The target is a Rap1a/Tai family immunity protein from Massilia.

Target sequence: MNNLAALVALMLPLLSHAAPVPQLAGDELVLKYFGDPLTREGMPKGRAFVDRETARAYMDGIIDLTEGRSWCDPRNAPTHEIHTDVVHAIATLSAERRKSNAAVLVEQALVVRYPCKITKGNR

Starting minibinder sequence: MEKRLRYEVSIAHSDKERLESFADFVIRYGIRRYKEKGLDNIEVKKEIYFNEKTGEYEAFIRFYVD

Co-folded model of the target and the binder:
Amino acid sequence: MNNLAALVALMLPLLSHAAPVPQLAGDELVLKYFGDPLTREGMPKGRAFVDRETARAYMDGIIDLTEGRSWCDPRNAPTHEIHTDVVHAIATLSAERRKSNAAVLVEQALVVRYPCKITKGNR
Amino acid sequence: MEKRLRYEVSIAHSDKERLESFADFVIRYGIRRYKEKGLDNIEVKKEIYFNEKTGEYEAFIRFYVD
Repeated sequence: MNNLAALVALMLPLLSHAAPVPQLAGDELVLKYFGDPLTREGMPKGRAFVDRETARAYMDGIIDLTEGRSWCDPRNAPTHEIHTDVVHAIATLSAERRKSNAAVLVEQALVVRYPCKITKGNR
Repeated sequence: MEKRLRYEVSIAHSDKERLESFADFVIRYGIRRYKEKGLDNIEVKKEIYFNEKTGEYEAFIRFYVD
């Protein structure tokens, strides 16, 4: 009883997902990377630095998971260019699409920008 | 009533076209954010140069807002 009840209790919160930790949206990633113009003048420079480094680390985690699986970097591009390319791709999406999970959008941008194969038959 | 520098950002990229597209997005984003707060007197300065030491284009974007 206690072991089965404990397993069911542990699974119930996962199945409901009513109030899990909020996921980062693409808009929030872009905002962290560039900063918010409205708060920049009053925001300590250290916070702006932390936000941008947080955005970079977030993308690096996804890069580390997915490189060589869904996308490839045959040119060994500098990491900051990969970050800039990804954030730019997300920022140019429609407002509705930018509300999606940032991790999904980051990988989608990587797949488009850095495909593993570019061969198109007789091209 | 003079505009003051309220926001600046810099970006770098080896591809000039991508850098310029990114800079244009930042400009549109910043202008929209200020107008949402009723700050309509906005001047934006964008400077782009090539850094021969890094082989990259660099853009500096400055917002002067009343």

All structures, and the effect of every sequence change, are inferred from computational predictions rather than measured.

The first mutant, S10Q in the binder's first strand, ranks about the same as the starting design. Neither has a reliable placement on the target, so there are no contacts to interpret. The start remains the running best.

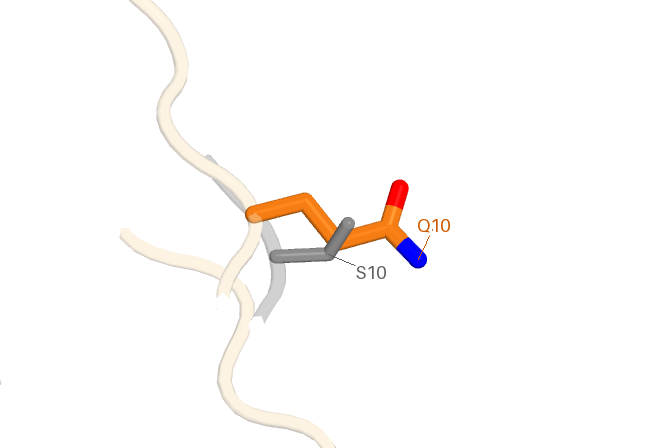
Binder substitution S10Q, with the old side chain gray and the new one orange; target residues, blue in close-ups, are too distant to appear here. Here and below, any dashes link polar atoms that lie close in one sampled model; some don't hold up in repeat predictions, and the text doesn't count them.

Combining S14N in a binder loop with S21Y in the first helix is expected to hurt. Both serines give way to larger side chains, but the binding geometry stays too uncertain to show why this ranks worse.

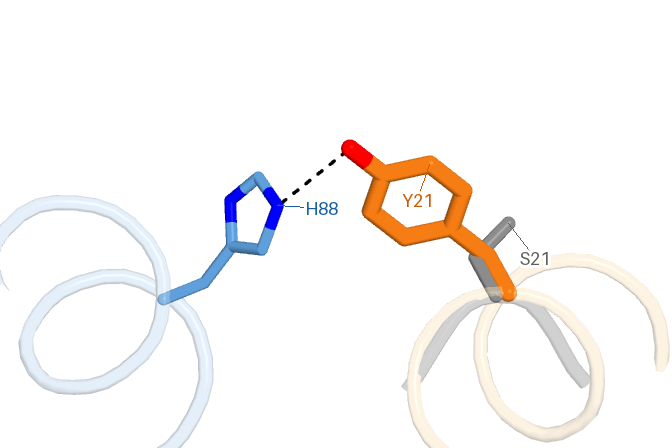
Binder substitution S21Y beside target H88, with the old binder laid onto the new pose.

S21N, paired with E56Q in the binder's third strand, leaves the ranking essentially unchanged. Adding these amides and removing a negative charge does not settle the binder onto the target.

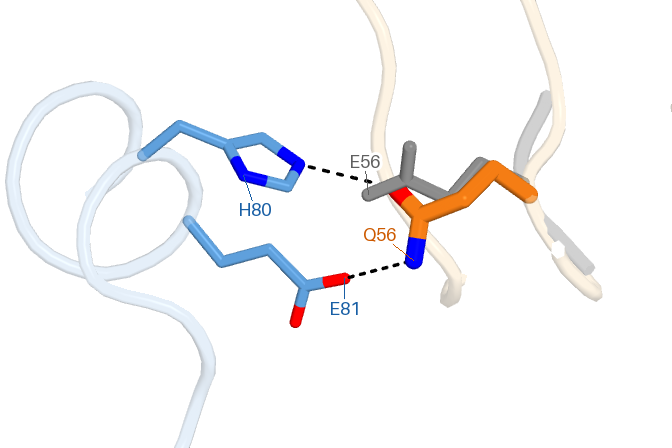
Binder substitution E56Q with target H80 and E81.

With E8H in its first strand and Y34E in its first helix, the binder ranks worse. One acid is removed and another replaces an aromatic ring, but without a trustworthy complex neither change can be tied to a contact.

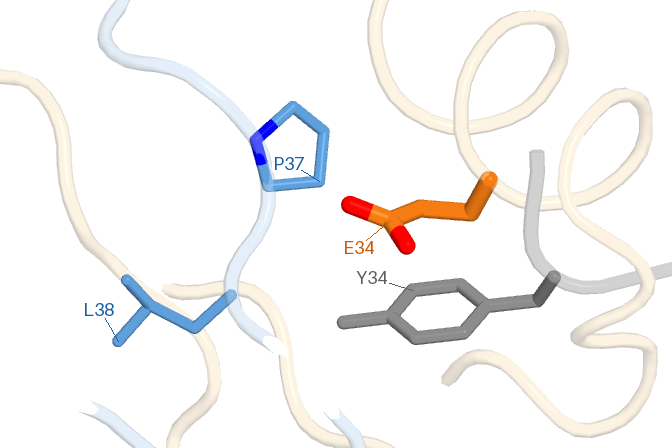
Binder substitution Y34E with target P37 and L38.

The mutant carrying Y7H in the first strand and R33F in the first helix is predicted to bind worse. Its placement is also unresolved, leaving the decline unexplained. The starting design is still the running best.

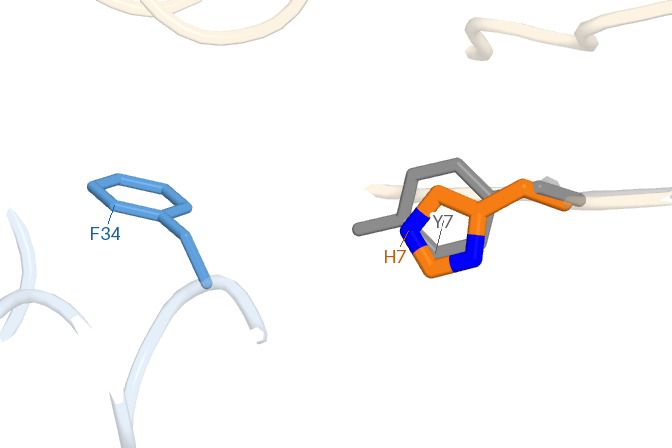
Binder substitution Y7H near target F34, with the old binder superimposed on the new pose.

V26I, in the binder's first helix, makes no appreciable difference to the ranking. Isoleucine adds a little hydrophobic bulk, and still no dependable binding mode emerges.

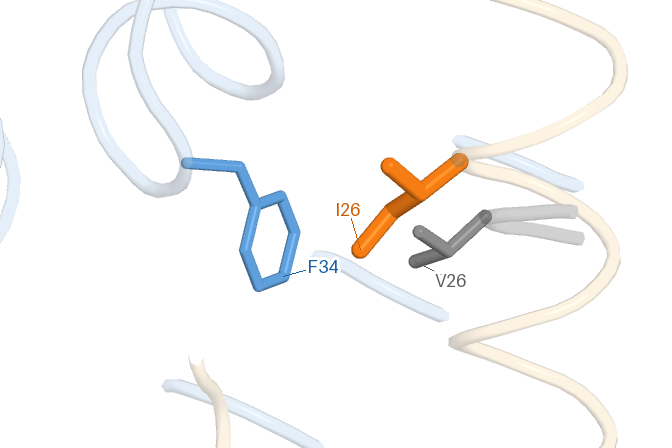
Binder substitution V26I with target F34.

Together, I11V and H13Y in the first strand are expected to help, and this mutant becomes the running best. A defined interface now appears. Binder V11 rests against target T84, while binder Y13 lies along E81, T84 and D85 on a target helix and hydrogen-bonds to D85, including its backbone. Tyrosine reaches farther than histidine and offers both a ring for packing and a hydroxyl for the acid, which plausibly suits this patch. The paired change does not reveal each substitution's share.

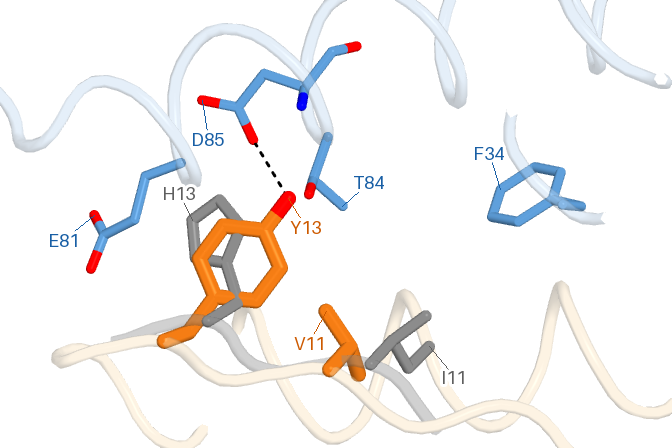
Binder substitutions H13Y and I11V with target F34, E81, T84 and D85.

On this background, the loop substitution S14T ranks about level and is not kept. Serine and threonine both hydrogen-bond to target E81 through backbone and side chain, so the extra methyl group seems to add nothing.

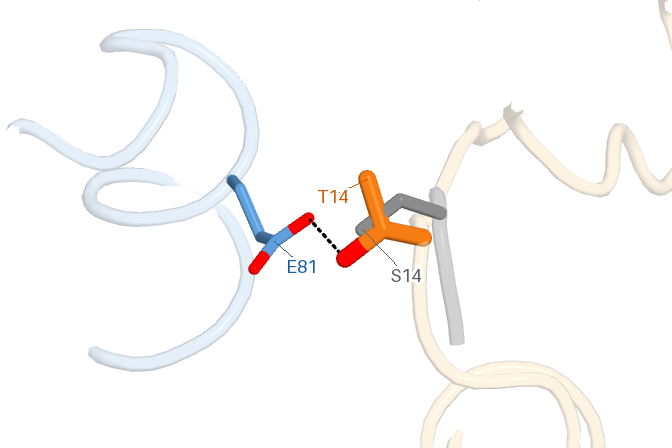
Binder substitution S14T with target E81.

Y29W in the first helix plus E56Y in the third strand ranks far better, and both are carried forward. Binder Y29 lies against target V30 and P37, whereas the larger W29 meets L31 and P37, a nonpolar surface well suited to an indole ring. Binder E56 hydrogen-bonds to target H80 but sits close to the negative charge of target E81. Tyrosine removes that likely repulsion and packs against target P78 and H80.

Elsewhere, the backbone of binder A12 gains a hydrogen bond to target H80, while binder F25 and R33 lose their packing with target F34 and L38, respectively. Better hydrophobic coverage and charge relief may both contribute, though neither is isolated.

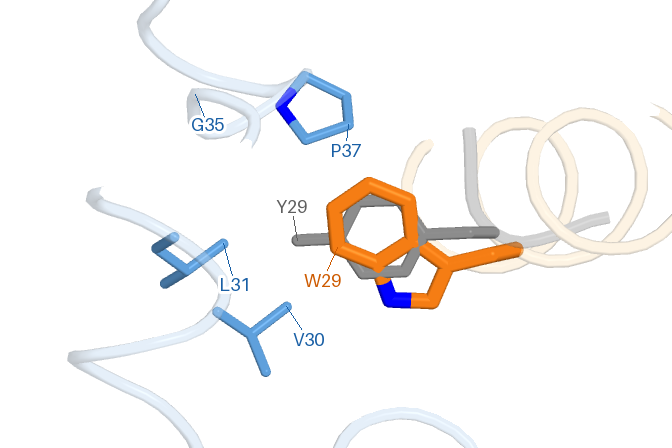
Binder substitution Y29W with target V30, L31, G35 and P37.

Predicted binding worsens with A12R in the first strand and F25L in the first helix. Binder R12 leans on target H80, replacing the backbone hydrogen bond made by alanine. Binder F25 spans target H88, A91 and T92, but leucine no longer reaches T92. New contacts elsewhere, including a hydrogen bond from binder S21 to target H88, apparently do not compensate. Either substitution could be responsible.

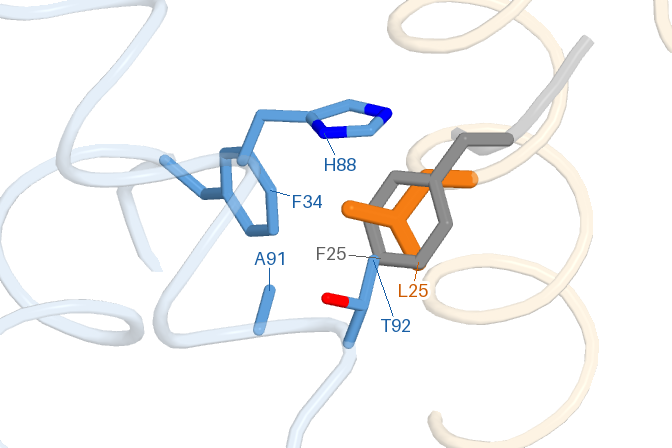
Binder substitution F25L with target F34, H88, A91 and T92.

The reversion Y13H, accompanied by K37H in the first helix, ranks far worse. Binder H13 still touches target E81 but gives up tyrosine's packing with T84 and D85 and its hydrogen bond to D85. Neighbouring binder V11 and A12 also lose contacts. Since lysine and histidine at binder position 37 both pack against target L38, the loss of tyrosine is the likelier cause.

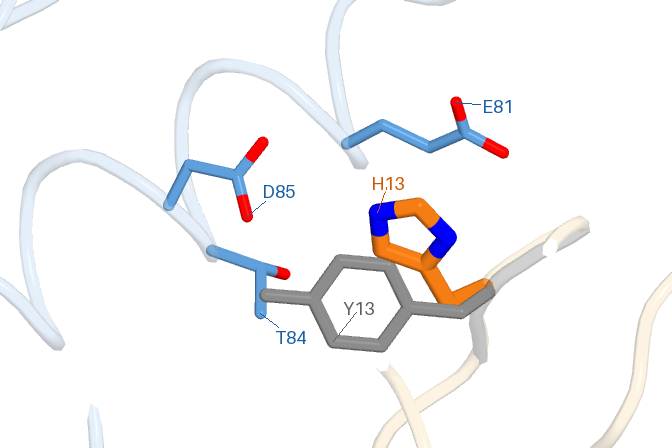
Binder substitution Y13H with target E81, T84 and D85.

L5P, in the first strand, is expected to hurt. Binder L5 only grazes target E41, and proline makes no lasting contact. The effects extend along the strand, where binder R4, Y7 and V11 lose packing with target E41, R40 and T84, respectively. Proline lacks a backbone NH and restricts backbone geometry, so it may distort the strand that presents those side chains.

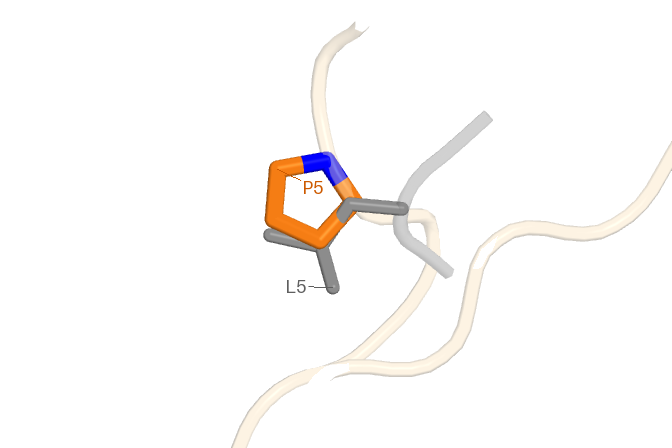
Binder substitution L5P, with no target residue near enough to be drawn.

Reversing a charge in the same strand with R4E ranks worse. Binder R4 packs against target E41 and forms a salt bridge with it, while glutamate has no persistent partner on the target. This single substitution suggests that a positive charge is useful opposite the acidic loop residue.

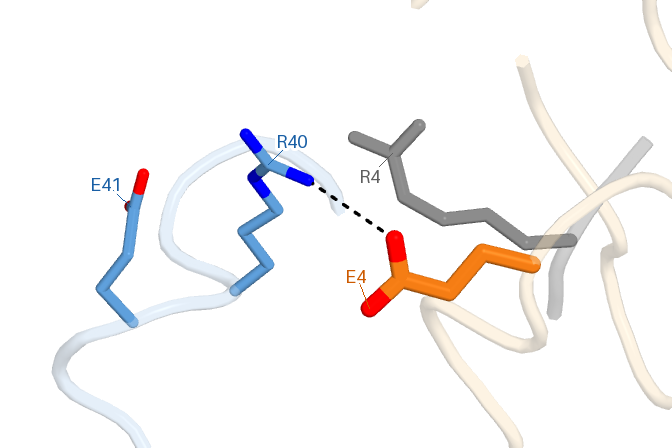
Binder substitution R4E with target R40 and E41.

The mutant combining Y13W and Y34E is predicted to bind far worse, and it can no longer be placed reliably. In the running best, binder Y13 engages the target helix around D85, and binder Y34 packs against target P37 and L38 while hydrogen-bonding to the P37 backbone. Tryptophan is bulkier and lacks tyrosine's hydroxyl, and charged glutamate is a poor match for a nonpolar loop patch. Two separate anchors may therefore be disrupted at once.

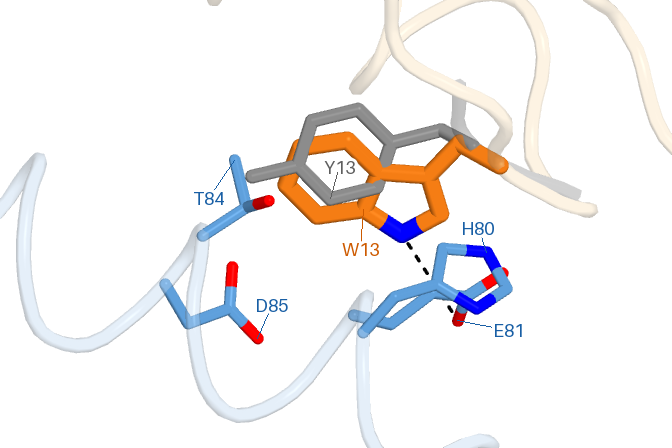
Binder substitution Y13W with target H80, E81, T84 and D85.

F22L, in the first helix, ranks better and becomes the running best. Leucine keeps phenylalanine's contacts with target T84 and H88 but leaves target F34, which binder V9 now touches. Binder Y13 gains a hydrogen bond to target R113, and binder R18 gains one to target H88, although binder R4, Y7 and V11 lose some packing. The smaller side chain may let the surrounding surfaces settle into a better fit.

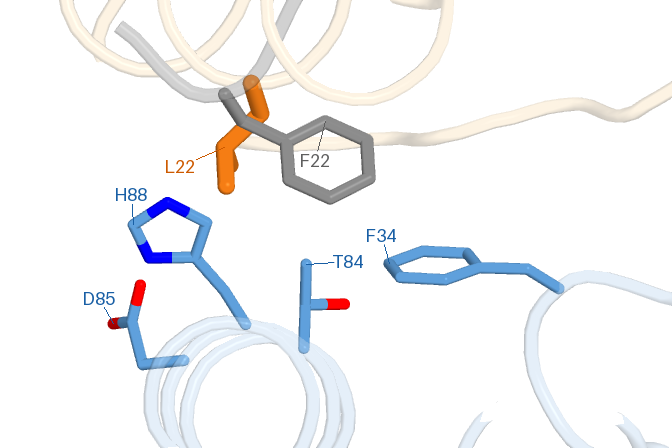
Binder substitution F22L with target F34, T84, D85 and H88.

Introducing R6K in the first strand and R33P in the first helix is expected to hurt. Binder R6 only brushes target P37 and E41, while lysine hydrogen-bonds to the backbone of target T39. Binder R33 packs against target L31 and P37 and forms a salt bridge with target D36; proline touches target P37 and L38 and forfeits the bridge. Binder F25 and K37 also lose contacts. The missing charge pair and proline's tendency to disrupt helices are plausible causes, though R6K cannot be excluded.

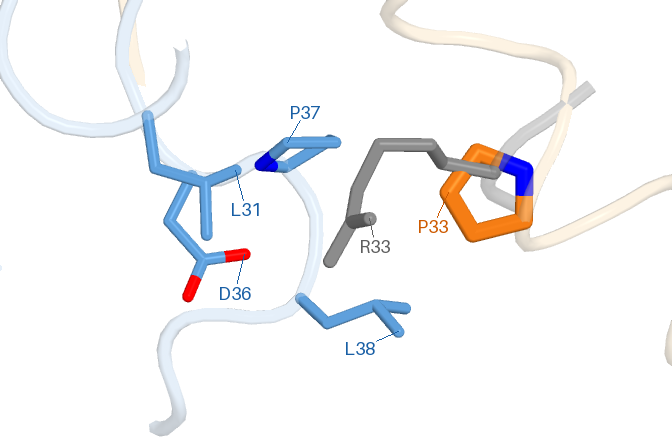
Binder substitution R33P with target L31, D36, P37 and L38.

Y56R, in the third strand, ranks about the same, so the running best keeps tyrosine. Both side chains pack against target H80, and arginine adds a hydrogen bond to it without evident benefit. An aromatic ring thus appears optional here.

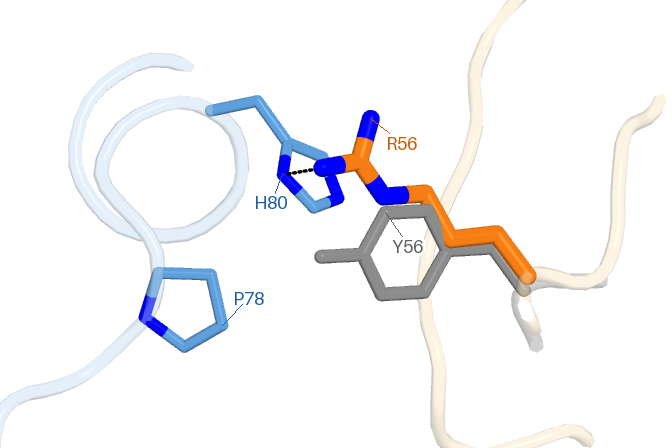
Binder substitution Y56R with target P78 and H80.

The best design overall carries I11V, H13Y, F22L, Y29W and E56Y. It ranks far better than the start and has a confidently predicted interface.

Final sequence: MEKRLRYEVSVAYSDKERLESLADFVIRWGIRRYKEKGLDNIEVKKEIYFNEKTGYYEAFIRFYVD

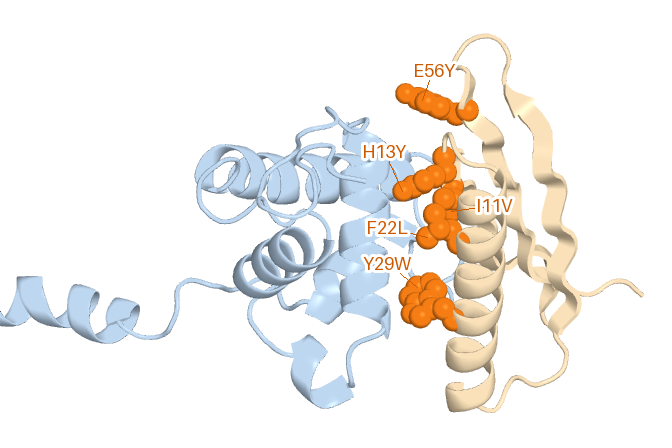
The whole final complex, with the target pale blue, the binder pale orange and the side chains that differ from the start as orange spheres.

The predictions favor a binder that covers two regions of this target. One is the largely nonpolar patch of target V30, L31, F34, P37 and L38. It suits a large aromatic residue at binder position 29, supported by small hydrophobic side chains at 9 and 26 and by tyrosines at 7 and 34, which both pack and hydrogen-bond to the target backbone. Binder R4 and R33 supply positive charges for the nearby target acids E41 and D36.

The other region is the helical surface from target H80 to T92. Here the predictions favor tyrosine at binder position 13 to reach target D85, leucine over phenylalanine at 22, and probably phenylalanine at 25. Serine and threonine serve about equally at binder position 14, as do tyrosine and arginine at 56.

On the binder, the predictions argue against an acid at position 4 and proline at 5. With less certainty, because the evidence comes from paired substitutions, they also discourage acids at 34 and 56, proline at 33, and histidine or tryptophan at 13.